# A minibinder for a mycobacterial head-tail adaptor

The binder covers a stretch of strands, with adjoining loops and a short helix, on a head-tail adaptor protein from Mycobacteriales. This surface mixes hydrophobic side chains with arginines, histidines and exposed backbone. The binder has two helices and lays the first across it. All structures and outcomes here are computed predictions, and none comes from an assay.

Target: MPRLLLRDSVTLKIGGGRDENDDPIPTQNVPVRAAVIPISGTEQAQRGRSTSLTTYRLVVADARIEQVTTVIWRTKTYTLEGLPMPYRVGGRHHHYEVLMSLGQG

Starting binder: SSNPEDWSPEDELYFQLAVNRTAFRSTLDFMEEARGDPEKFERKERKADELFQEMLMIIRLIERVRAQ

Structure prediction before any mutation:
């Protein structure tokens, strides 16, 4: 296989936060294959986003991306912007794309 | 539901193609934004050319796998 193919990893933070009684919910950190691609300032402005925040397009294969609102990449926590968009190959969900930016947490 | 552990070689190639296409599109956007900076423009142009050649290679690999 060509060495030109991108290989990145992000960590999905599954669980976490607090329940209705303000008690912590345990977090499971799950590393998954991903590609992290910066988006242009022009695209950010066209989407109504602040160009002062660094935003990336996340391409990920693991469907658990639908279960999280934050991910960790290179030691920083990012918040997903909206719901991941699934893409199909052969009539089944194959991978997902979603924007992410530095967290507000 | 997709699980990368169950991926065929064709599935892997389609993932790589999706990543490549996304990076190529982003690079073209950055290249346009760099019109006033010749050094940055040329750097992005070289990256775009590289990604385009990778895209052609991935497509040829997919065609080979599908012909089996």
């Amino acid at each position: 296989m060509p060495r030109l193919l991108l290989r990145d990893s992000v960590t999905l933070k599954i669980g976490g936060g607090r329940d209705e009684n303000d008690d912590p919910i345990p977090t499971q950190n799950v590393p998954v294959r991903a590609a992290v691609i910066p988006i242009s300032g022009t695209e950010q402005a066209q989407r109504g986003r602040s160009t002062s925040l660094t935003t990336y397009r996340l391409v990920v294969a693991d469907a658990r991306i639908e279960q999280v609102t934050t991910v960790i990449w290179r030691t920083k926590t990012y918040t997903l912007e909206g719901l991941p968009m699934p893409y199909r190959v052969g009539g089944r969900h194959h991978h997902y794309e979603v924007l992410m930016s530095l967290g507000q947490g | 539901s997709s699980n990368p552990e169950d991926w065929s070689p064709e599935d892997e190639l389609y993932f790589q193609l999706a990543v490549n296409r996304t990076a190529f599109r982003s690079t073209l956007d950055f290249m346009e934004e760099a019109r006033g900076d010749p050094e940055k423009f040329e750097r992005k142009e070289r990256k775009a050319d590289e990604l385009f050649q990778e895209m052609l290679m991935i497509i040829r690999l997919i065609e080979r796998v599908r012909a089996q």

Each step mutates the running best and is compared with it.

## R21V, E33Y and I58W

What happens when both binder helices are mutated? Affinity is expected to fall sharply. Binder E33 hydrogen-bonds to target S40, G41 and T42, whereas tyrosine only grazes T42. V21 stays clear of the target, and W58 reaches target L4 and L5. The lost hydrogen bonds are a plausible cause, though not an isolated one.

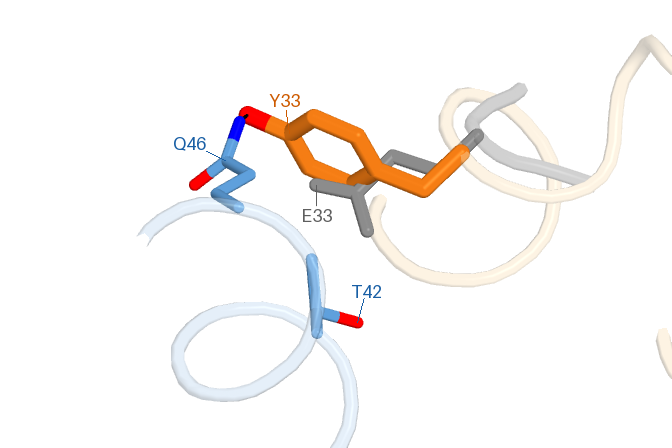
E33Y near target T42 and Q46, with the old side chain superposed in gray, the new one orange and target residues blue. Only one of the repeated predictions is pictured each time, with dashes for its possible hydrogen bonds; the discussion ignores those that don't recur across predictions.

## Q16D and K44L

What about an acid in the first helix and a leucine in the second? The pair is expected to enhance affinity and becomes the running best. Binder Q16 brushes target L6 and R33, but neither new residue makes a lasting contact. Binder S2 newly meets target Y96. Aspartate may suit the arginine-rich surroundings, but the contacts do not explain the gain.

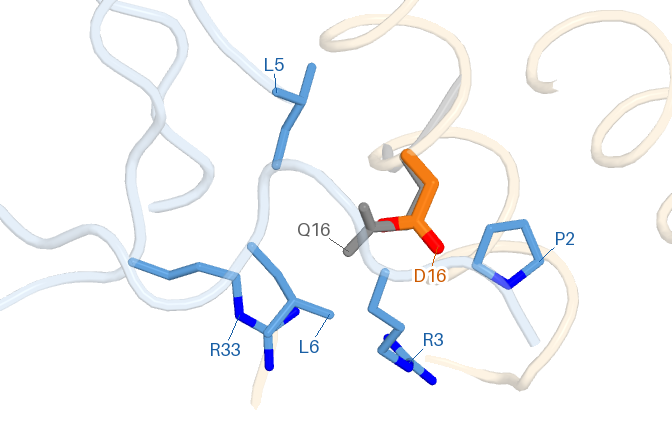
Q16D with target L5, L6 and R33.

## D11G

Does the binder need its side chain at position 11? Removing it is expected to reduce affinity greatly. Glycine keeps the backbone hydrogen bond to target H94 but loses aspartate's packing against that histidine and its salt bridge to target R92. Glycine's flexibility may also loosen the first helix.

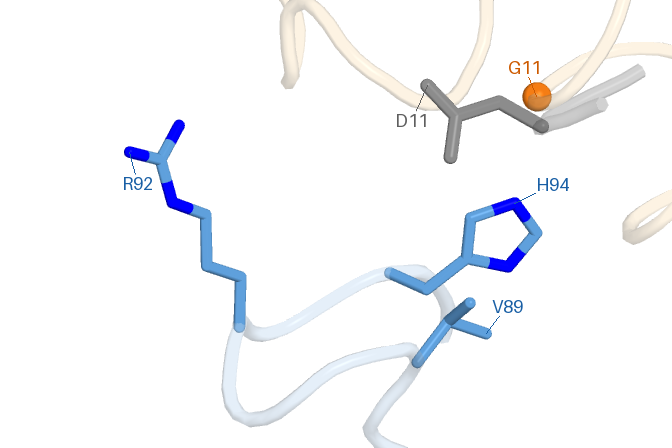
D11G with target V89, R92 and H94.

## D29G and E33D

Can two acids in the first helix be trimmed? Expected affinity is about unchanged, and the running best stays. G29 removes a like charge near target E43. D33 keeps the hydrogen bonds to target G41 and T42, though it loses glutamate's packing. Either both mutations matter little or their effects cancel.

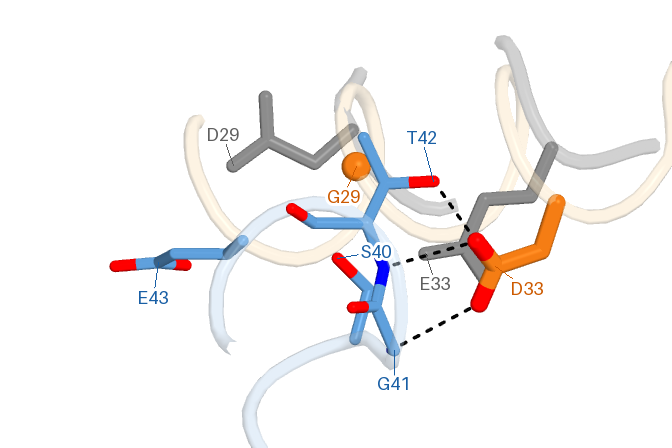
E33D and D29G with target S40, G41, T42 and E43.

## S2N, A18H and F30Q

How do these polar replacements fare? A large loss of affinity is expected, and the binder cannot be placed reliably. In the running best, binder S2 touches target Y96, A18 sits against target H95, and F30 covers target P38, I39 and S40. Histidine may crowd alanine's spot, while glutamine offers less nonpolar surface than phenylalanine.

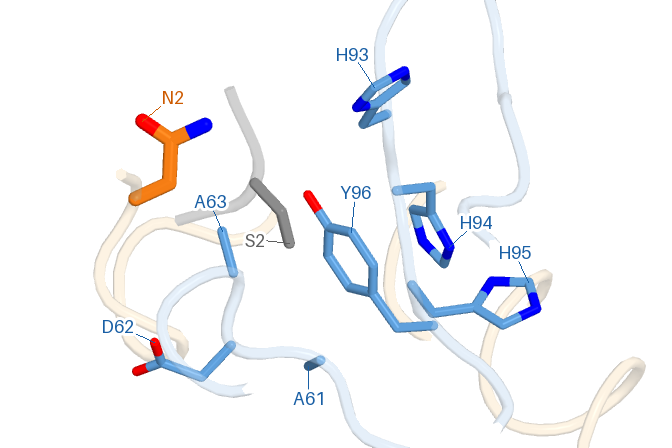
S2N, superposed on the earlier pose, with target H94, H95 and Y96.

## E12F, Y14F and L51K

What comes of two phenylalanines and a lysine? They are expected to reduce affinity substantially, and the binder docks differently. F12 gives up glutamate's salt bridge to target R33, and K51 loses a faint contact with target L4. Binder position 14 moves from target V89 to P38, I39 and S40, suggesting that the whole arrangement is upset.

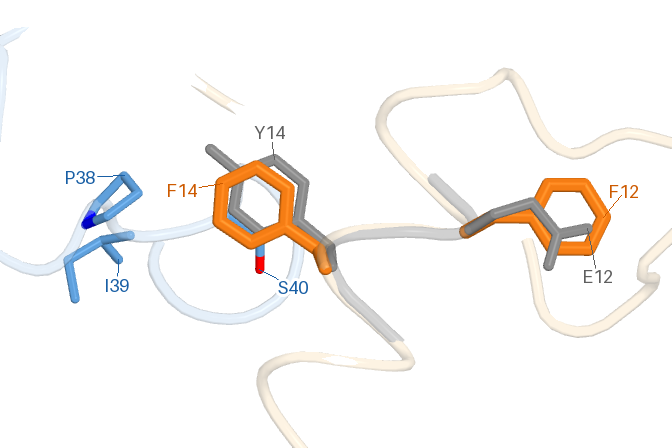
Y14F and E12F, with the old binder superposed, near target P38, I39 and S40.

## D16Y

How does an aromatic ring do at binder position 16? It is expected to reduce affinity. Tyrosine rests against target L5 and R7 and hydrogen-bonds to R7, where aspartate has no firm partner, while binder S2 leaves target Y96. Negative charge may be worth more here than added contact.

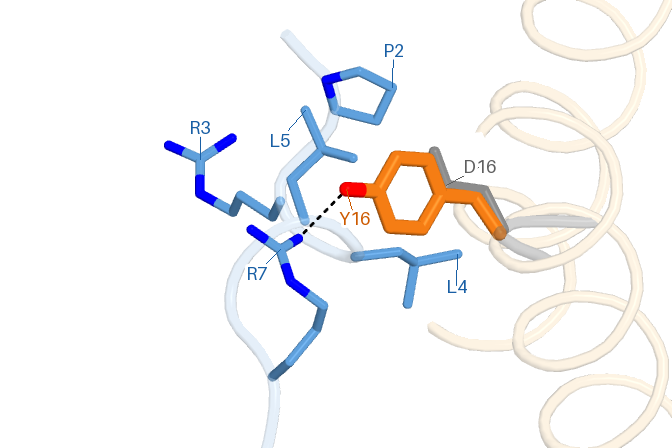
D16Y with target L5 and R7.

## Y14F, S26H and L61T

Where does this combination lead? Expected affinity declines. F14 keeps tyrosine's contact with target V89. H26 trades serine's hydrogen bond to the target P38 backbone for packing against I37 and I39 and hydrogen bonds to E43 and R57. T61, in the second helix, loses touch with target M1. The bulkier histidine may nudge the first helix, since binder T22 leaves target V59.

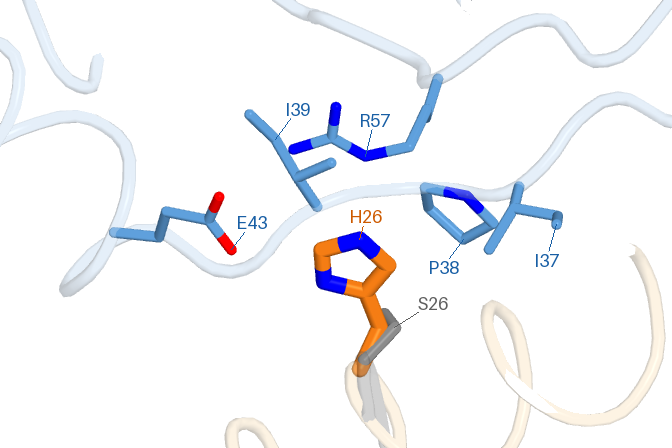
S26H with target I37, P38, I39, E43 and R57.

## Y14K, A18R and F30L

Can the first helix take two basic residues and a leucine? Affinity is expected to drop steeply, and no dependable binding mode emerges. The replaced residues lie against target V89, H95 and the P38 to S40 stretch, respectively. Long, positive side chains may fit poorly near target R92, and leucine lacks phenylalanine's broad face.

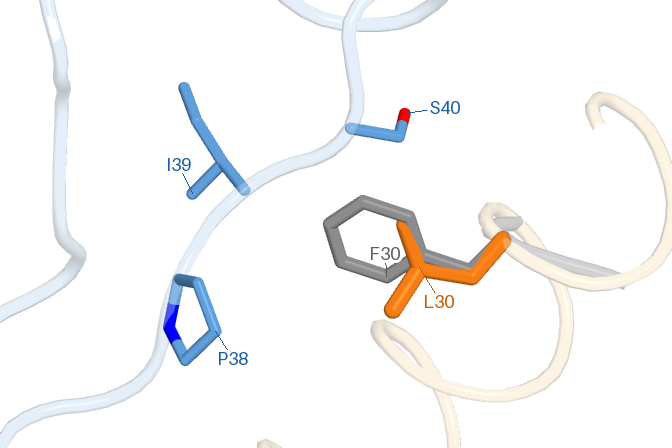
F30L, superposed on the earlier pose, with target P38, I39 and S40.

## F15L, A23N and I58W

What follows from these mutations across both helices? They are expected to reduce affinity severely, leaving the binder's placement uncertain. Binder F15 nestles among target R33, V59, V60, A61, H94 and H95, while A23 and I58 only skim the target. Leucine may underfill this central site, though the other mutations could contribute.

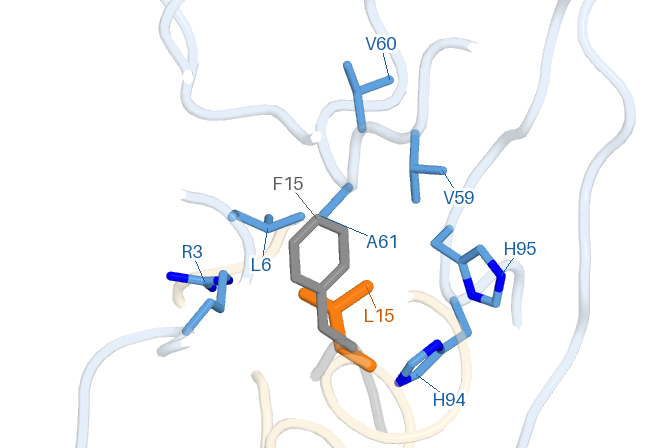
F15L with target V59, V60, A61, H94 and H95.

## P4L, A18S and S26W

How does the binder take changes at three small contact residues? A major reduction in affinity is expected, with no trustworthy docked structure. The mutations replace binder P4 against target A61, A18 against target H95, and the serine bonded to target P38. Tryptophan may be too large for that serine's place, but the effects cannot be separated.

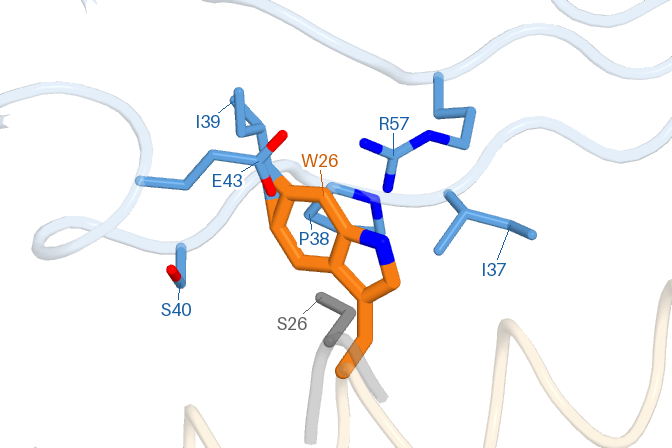
S26W with target I37, P38, I39 and R57.

## S2G, N3L and K47Q

What if the binder's opening loop and second helix change together? This step is expected to enhance affinity and becomes the running best. The binder shifts, and position 2 leaves target Y96 to form a backbone-to-backbone hydrogen bond with target R33. Previously unengaged positions join in, with L3 against R33 and Q47 against target L4. Binder D16 also gains a salt bridge to R33. Glycine's flexibility may let the loop settle there, although no mutation can be credited alone.

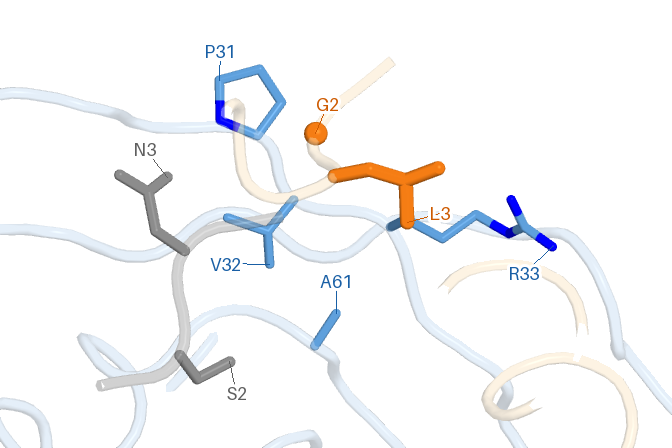
S2G and N3L, with the old binder superposed, near target V32, R33 and A61.

## E63R

Does reversing a charge late in the second helix matter? Expected affinity holds about level, and the mutation is not kept. Neither side chain engages the target, which probably explains the tolerance.

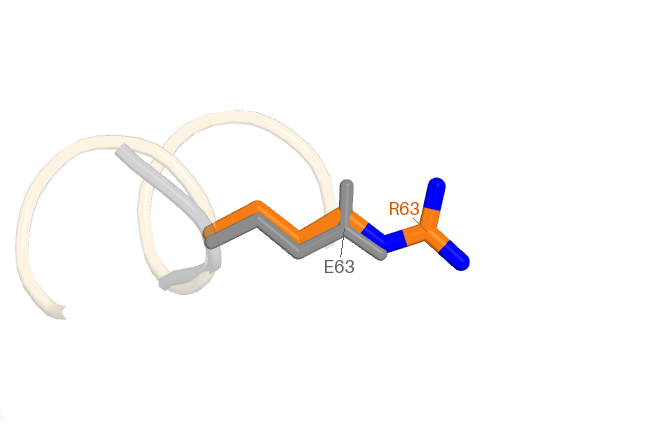
E63R, with no target residue near enough to draw.

## P4M and T27I

What do methionine in the loop and isoleucine in the first helix bring? The pair is expected to reduce affinity. M4 keeps proline's contact with target A61 and reaches target R33, but binder G2 and L3 both let go of that arginine. I27 loses threonine's slight contacts with target M1 and L4. Proline's rigidity may help position the loop.

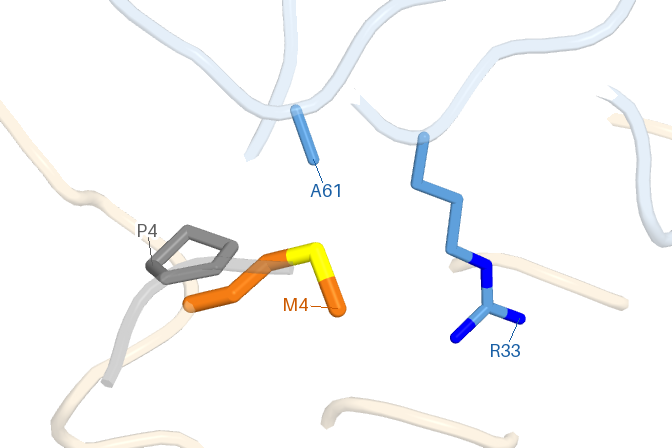
P4M with target R33 and A61.

## W7F

How does a smaller ring serve in the binder's loop? It is expected to enhance affinity, giving a new running best. Phenylalanine lies against target A61 and H94, as tryptophan does. Binder D6 gains a salt bridge to target R92, while binder E12 loses one to target R33. The smaller ring may simply fit more comfortably.

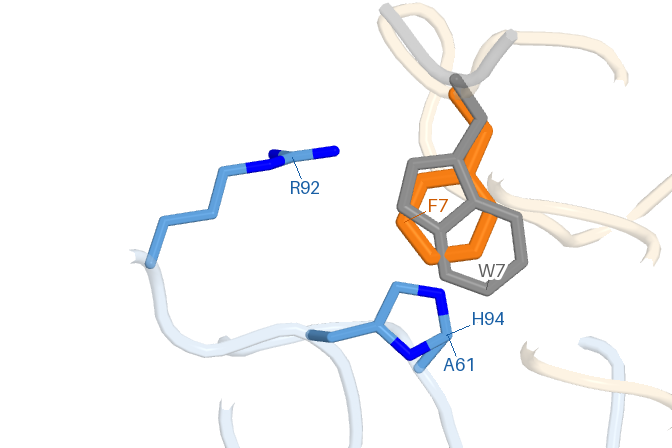
W7F with target A61, R92 and H94.

## D6G

Does the neighboring aspartate matter? Its removal leaves expected affinity about the same, so D6 stays. Glycine loses the salt bridge to target R92, while binder E12 regains its bridge to target R33. The two may compensate for each other.

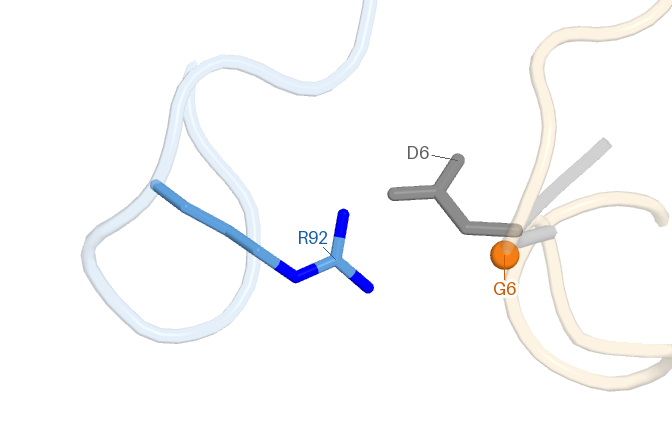
D6G with target R92.

## What this target wants from a binder

The best design carries S2G, N3L, W7F, Q16D, K44L and K47Q, and is expected to bind far more tightly than the start.

Its sequence: SGLPEDFSPEDELYFDLAVNRTAFRSTLDFMEEARGDPEKFERLERQADELFQEMLMIIRLIERVRAQ

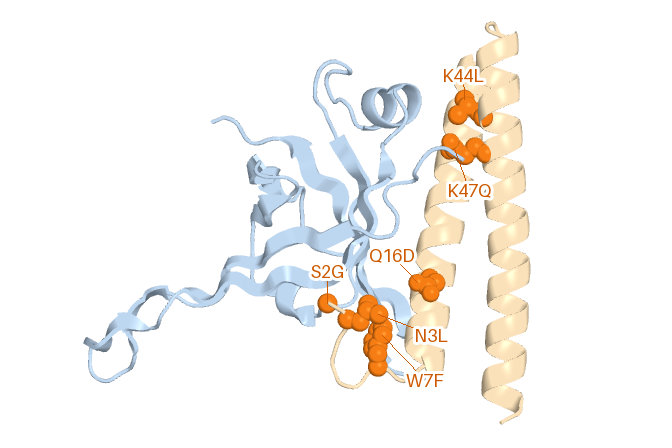
The final complex, with the target pale blue, the binder pale orange and mutated side chains as orange spheres.

The predictions favor a first helix with nonpolar contacts along its length: binder F15 by target V59, A61 and H95, V19 by target L6 and A35, and F30 over target P38 to S40. Small residues appear to suit binder positions 18 and 26. Support for F15, F30 and these small residues comes from combined mutations.

Acids are favored at binder position 11, against target H94, and at 16, near target R33, as the single mutations show. At binder position 33, either acid can hydrogen-bond to target G41 and T42. In the loop, the predictions prefer phenylalanine to tryptophan at 7 and, less certainly, G2, L3 and P4 beside target R33 and A61.

They argue against glycine at binder position 11 and tyrosine at 16 and, more tentatively, against bulk at 18, 26 or 33 and smaller side chains at 15 or 30. Extra contacts alone do not guarantee better predicted affinity.